# A minibinder at the surface of a head decoration protein

The target is a head decoration protein from Alphaproteobacteria, possibly a single domain of it. Its binding site combines threonine-rich strands with loops bearing both charged and hydrophobic side chains.

Target sequence: MSGNTIYRGPTDRQPRTVTQKVSGAYLPGTFVEDDGSNFVQLTTAVGKRPLLLGALDFAGAVITAAYTSGDTGVAYEPEPGQNYQAALANATYAKDAPLTIAADGRLAAATSGSRVVAYFNDTPGAFTAGQLADVVIADGYIAA

The binder has 70 residues and meets this surface mainly through two helices.

Starting sequence: GRSQRQRNLDEYAMPVGIDFMELKIKARREGSLSAVEEARLARYHRFLTRYGLRNPRYRRAVERVLRFLQ

All structures here, and all gains and losses in binding, are computational estimates rather than measurements. Each step alters the working design, the best one so far.

## The contacts around target Gln14 and Phe58

The first step puts tyrosine in place of binder Arg2, a loop residue whose backbone hydrogen-bonds to target Gln14. Under this change, predicted binding is worse. The variant has no reliable pose, and a backbone contact does not explain why the side chain matters.

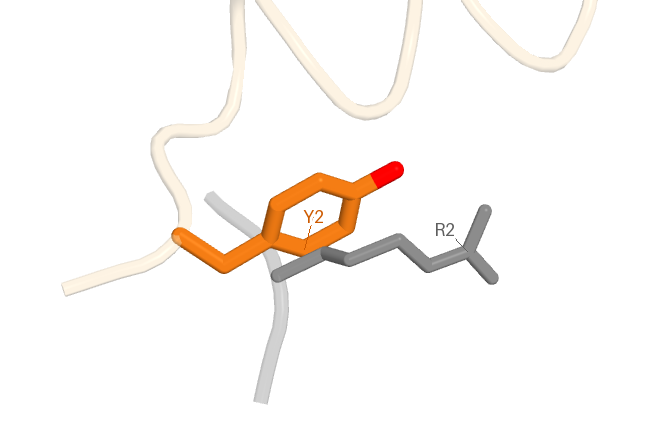
Tyrosine in place of Arg2, with the old side chain gray and the new one orange; target residues, blue in close-ups, are too distant to appear here. In every panel, a dashed line is a polar contact in that particular model; the description keeps to bonds found in a majority of the models.

Glutamate replaces Tyr12 on helix 1, while alanine replaces Arg40 and tyrosine replaces Arg43 on helix 2. Tyr12 rests against target Leu56, Phe58 and Thr72, Arg40 touches target Gly70, and Arg43 pairs with target Asp71. The computed affinity trails that of the working design. No dependable pose emerges. Losing an aromatic contact and a salt bridge could each contribute.

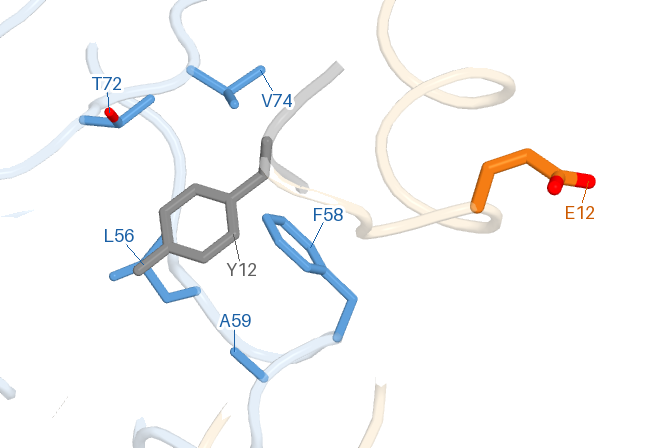
Glutamate in place of Tyr12, overlaid on the earlier pose near target Leu56, Phe58 and Thr72.

Leucine takes the place of binder Glu11, which hydrogen-bonds to target Thr17 and Thr19. The bottom line is poorer predicted binding. The binder's placement becomes uncertain, perhaps because leucine cannot accept hydrogen bonds from the threonine hydroxyls.

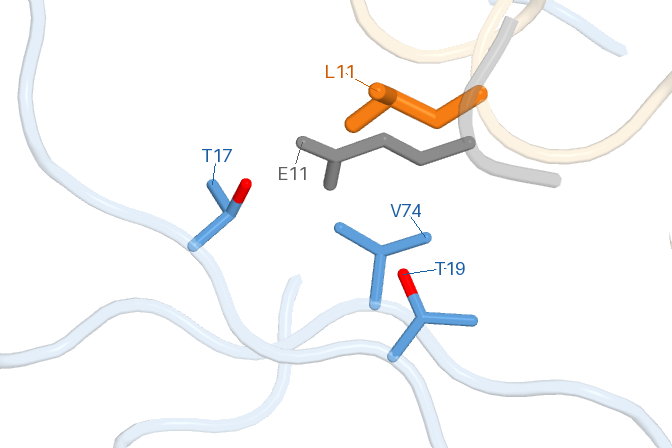
Leucine in place of Glu11, overlaid on the earlier pose near target Thr17, Thr19 and Val74.

Proline replaces binder Leu9, which lies against target Phe58. This leaves the design a weaker binder in the prediction, with no well-defined pose. Proline lacks a backbone amide hydrogen and may distort helix 1 where it meets the ring.

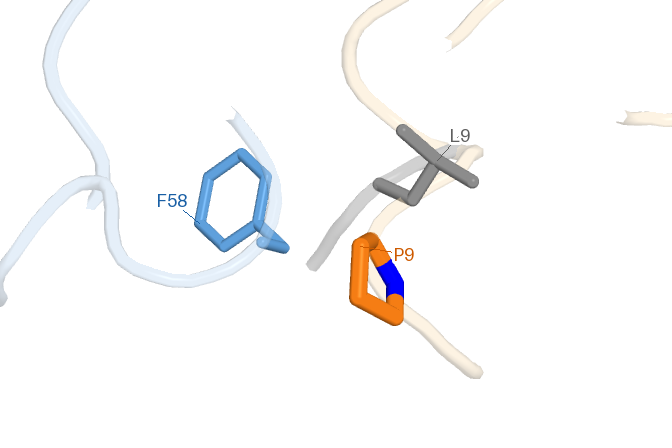
Proline in place of Leu9, overlaid on the earlier pose beside target Phe58.

Next comes glutamate in place of binder Gln4, which touches target Pro15. With this change, modelled binding is worse. The shape is similar, so the new charge or lost hydrogen-bond donor may be responsible, though no trustworthy pose shows which.

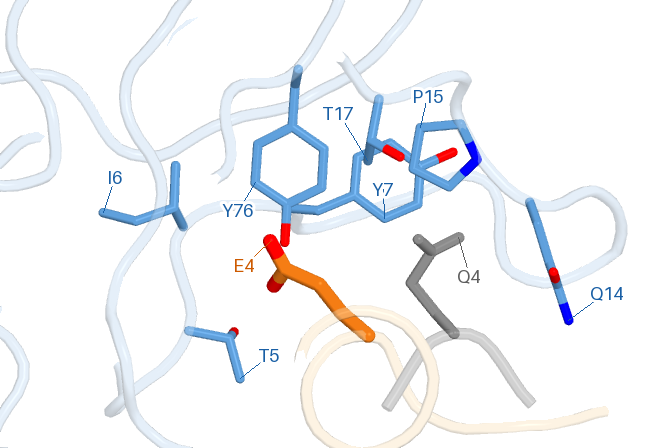
Glutamate in place of Gln4, overlaid on the earlier pose near target Gln14, Pro15 and Tyr76.

On helix 2, isoleucine replaces Tyr51, which contacts target Ala59. The expected affinity falls below that of the working design. The docking is uncertain; a shorter, β-branched side chain may reach the alanine less well or suit the helix less.

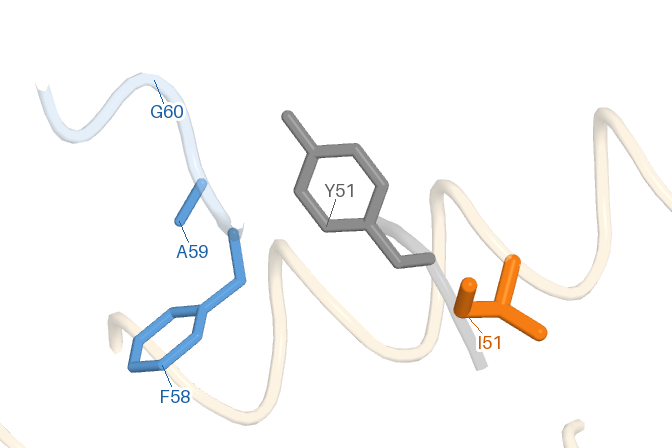
Isoleucine in place of Tyr51, near target Phe58, Ala59 and Gly60.

One step combines asparagine in place of Arg2, tyrosine in place of Arg7 and alanine in place of Asn8. Both arginine residues hydrogen-bond to target Gln14, and Asn8 touches target Phe58. The net result is poorer computed binding. Without a reliable pose or separate variants, no single change can be blamed.

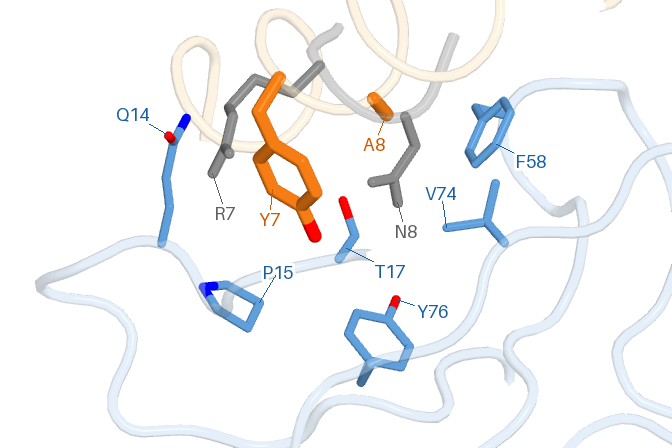
Tyrosine in place of Arg7 and alanine in place of Asn8, near target Gln14, Thr17 and Phe58.

## Helix 2 and the seating of helix 1

Alanine takes the place of Gly52, a helix 2 residue with no lasting target contact. The change leaves the design a far stronger predicted binder, and it is carried forward.

Ala52 makes no lasting contact either, but the pose shifts. Binder Asn8 gains hydrogen bonds to target Thr17 and the backbone of Pro15, and binder Gln4 moves from target Pro15 to Arg16. Binder Arg2 and Arg5 lose their hydrogen bonds to target Gln14 and Asp57, respectively. Alanine favors a helix more than flexible glycine does, so it may steady helix 2 and reseat the interface indirectly.

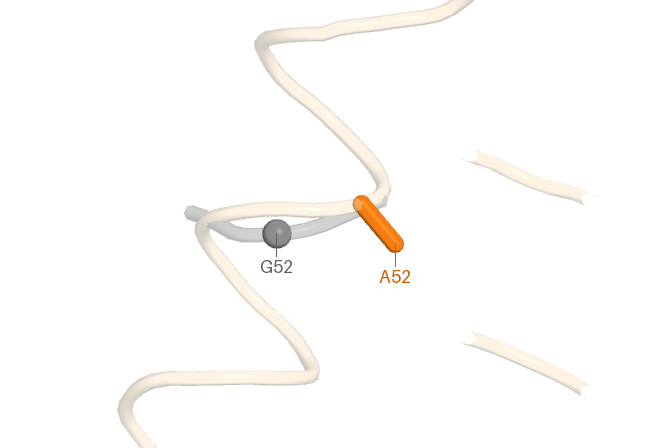
Alanine in place of Gly52, with the old binder overlaid on the new pose and no target residue near enough to draw.

Phenylalanine replaces binder Leu9, still a neighbor of target Phe58. Under this change, predicted binding is far worse. The new ring also touches Phe58, but the binder shifts: Asn8 loses its new hydrogen bonds, Gln4 leaves target Arg16 for Pro15 and Tyr76, and Arg2 regains target Gln14. The extra bulk probably pushes helix 1 back toward its earlier seating.

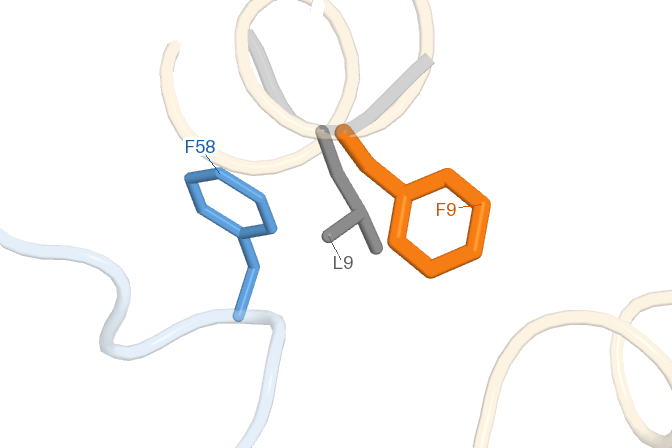
Phenylalanine in place of Leu9 beside target Phe58, with the old binder overlaid on the new pose.

Serine replaces Val36, where helix 2 leans on target Thr68. The modelled affinity trails that of the working design. Serine only grazes Thr68. Binder Arg40 gains a hydrogen bond to the target's Gly70 backbone but loses those to Thr68 and Ser69, along with its salt bridge to Asp71. Valine's bulk seems to help hold this polar network in position.

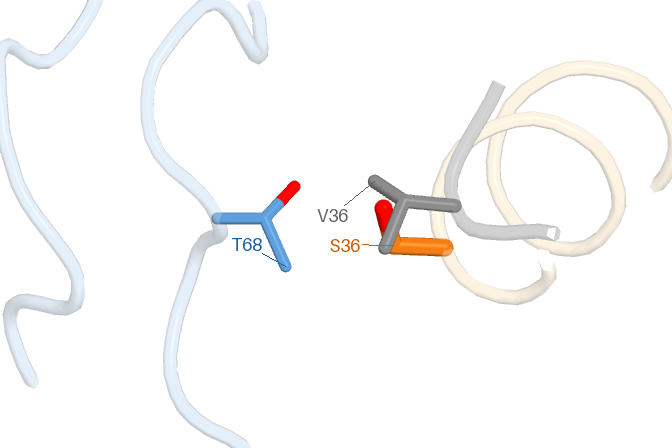
Serine in place of Val36, beside target Thr68.

## Along the target from Gln14 to Lys21

Glutamate replaces binder Arg5, arginine replaces binder Pro15, and lysine replaces Ala52. Beforehand, Arg5 touches target Gln14, the proline touches target Thr72, and Ala52 has no steady partner. The bottom line is improved predicted binding, and all three changes enter the working design.

Arg15 lies along target Thr19 and hydrogen-bonds to its backbone and to Gln20. Glu5 keeps the Gln14 contact, while Lys52 has no steady partner. Binder Asn8 adds contact with target Arg16 and binder Tyr44 adds a hydrogen bond to target Thr72, though binder Tyr12 loses target Leu56 and Val74. Exchanging a helical proline for a long hydrogen-bond donor is a plausible source of the gain, but no variant isolates it.

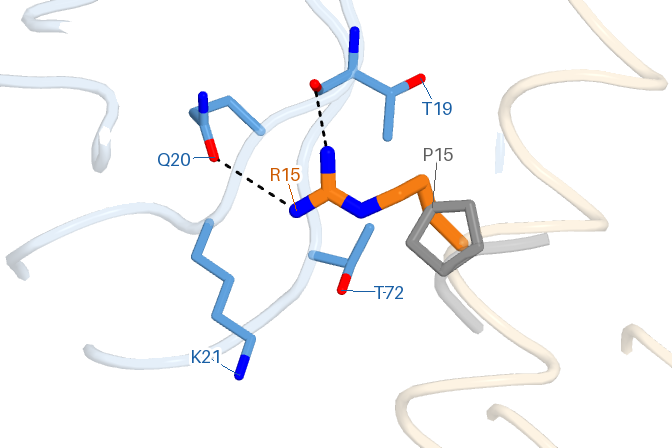
Arginine in place of binder Pro15, near target Thr19, Gln20, Lys21 and Thr72.

Tyrosine replaces binder Glu5, which rests on target Gln14. This leaves a much weaker binder, as computed. Tyr5 settles on target Phe58 instead, and binder Tyr12 recovers target Leu56 and Val74. The added hydrophobic contact apparently does not compensate for losing glutamate beside Gln14, though the contacts hardly explain so large a drop.

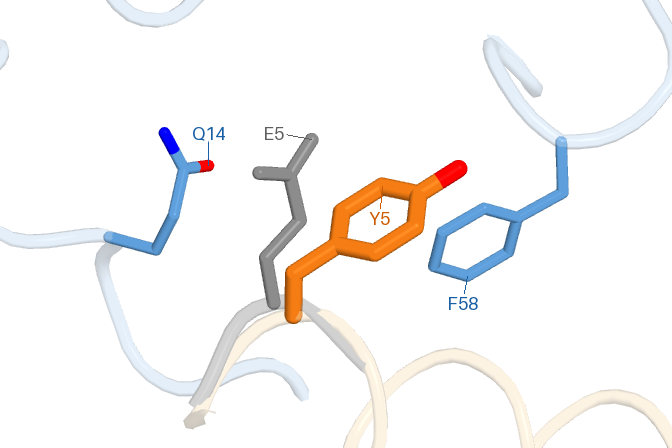
Tyrosine in place of Glu5, near target Gln14 and Phe58.

Alanine replaces Glu22, a helix 1 residue that forms a salt bridge with target Lys21. With this change, expected binding is worse. Alanine makes no persistent contact, so the missing charge pair is the likely cause.

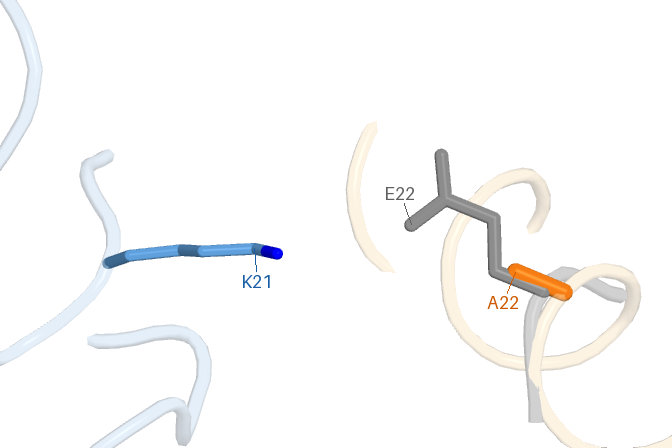
Alanine in place of Glu22, near target Lys21.

## The polar contacts of both helices

Valine replaces binder Asn8, and phenylalanines replace Arg40 and Tyr44. Asn8 hydrogen-bonds to target Pro15 and Thr17, Arg40 engages the target from Thr68 to Asp71, and Tyr44 hydrogen-bonds to target Asp71 and Thr72. The predicted affinity falls far short of the working design's. No credible pose remains. None of the new side chains can form those bonds, a likely cost that cannot be divided among them.

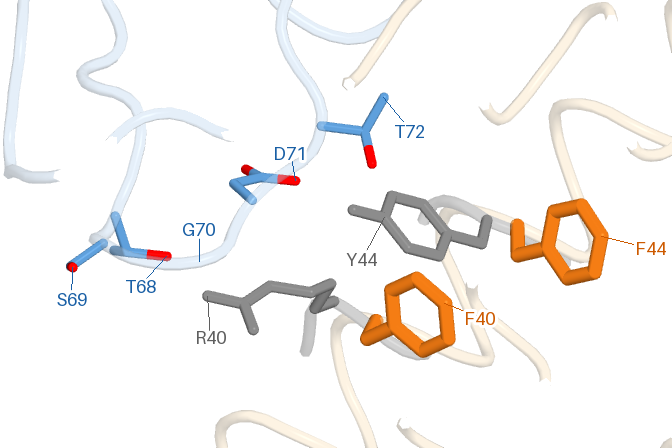
Phenylalanines in place of Arg40 and Tyr44, overlaid on the earlier pose along target Thr68 to Thr72.

Tyrosine replaces binder Glu5, asparagine replaces Arg15, and glycine replaces Lys52. Glu5 touches target Gln14, Arg15 bonds to target Thr19 and Gln20, and Lys52 has no regular contact. The net result is poorer modelled binding.

Tyr5 again moves to target Phe58, and Asn15 touches Thr19 without arginine's hydrogen bonds. Binder Glu11 gains a hydrogen bond to the Thr19 backbone, while binder Asn8 loses target Arg16. The decline is milder than with Tyr5 alone, so it cannot show that the other two changes are harmful.

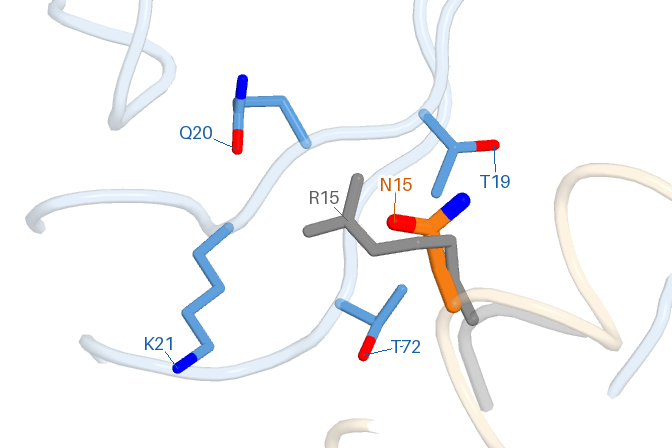
Asparagine in place of Arg15, near target Thr19, Gln20, Lys21 and Thr72.

Methionine replaces binder Leu9, histidine replaces Asp19, and isoleucine replaces Arg43. Leu9 touches target Phe58, Asp19 bonds to target Lys21 and Thr72, and Arg43 lies on target Leu56 while pairing with Asp57 and Asp71. The changes leave a far weaker predicted binder. Its pose is unresolved. Lost salt bridges on both helices could account for this, although methionine may contribute.

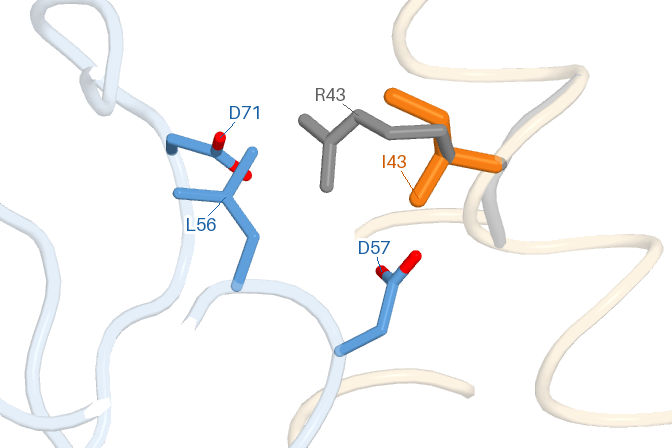
Isoleucine in place of Arg43, overlaid on the earlier pose near target Leu56, Asp57 and Asp71.

Phenylalanines replace binder Gln4 and Asn8, and asparagine replaces Arg15. Gln4 touches target Arg16, Asn8 bonds to target Pro15 and Thr17, and Arg15 bonds to target Thr19 and Gln20. Under these changes, computed binding is far worse. The binder has no convincing placement. The rings may crowd helix 1 away from the target backbone, but the individual effects are unknown.

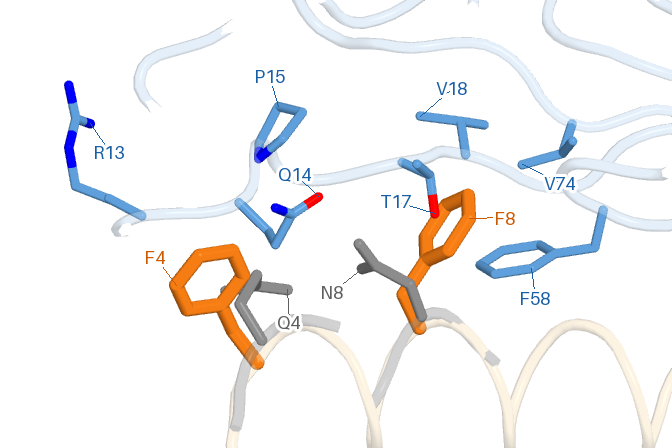
Phenylalanines in place of Gln4 and Asn8, overlaid on the earlier pose near target Gln14, Pro15, Thr17 and Phe58.

## The whole interface

The best design carries glutamate in place of Arg5, arginine in place of Pro15 and lysine in place of Gly52. It is predicted to bind far better than the start, and its interface is modelled with confidence.

Final sequence: GRSQEQRNLDEYAMRVGIDFMELKIKARREGSLSAVEEARLARYHRFLTRYKLRNPRYRRAVERVLRFLQ

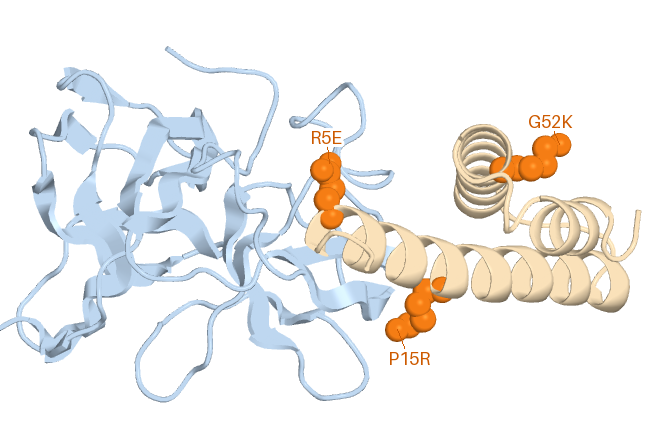
The final complex, with the target pale blue, the binder pale orange and side chains that differ from the start as orange spheres.

On helix 1, the predictions favor polar side chains that follow the target from Gln14 to Lys21. These are glutamine at binder position 4, glutamate at 5, a compact asparagine at 8 and a long arginine at 15, the latter two bonding to the target backbone. Acids at 19 and 22 pair with target Lys21, while leucine at 9 and tyrosine at 12 cover target Phe58.

On helix 2, they favor valine at 36 against target Thr68, arginines at 40 and 43 facing the target's aspartates, and a tyrosine hydroxyl at 44 for target Asp71 and Thr72. Tyrosine is preferred to isoleucine at 51, and a helix-forming residue seems useful at 52. Several preferences, including those at 8, 12, 15, 19, 40, 43 and 44, rest only on modelled contacts and combined changes.

The predictions disfavor proline or phenylalanine at 9, tyrosine at 5, and exchanging the binder's hydrogen-bonding or charged contacts for hydrophobic ones.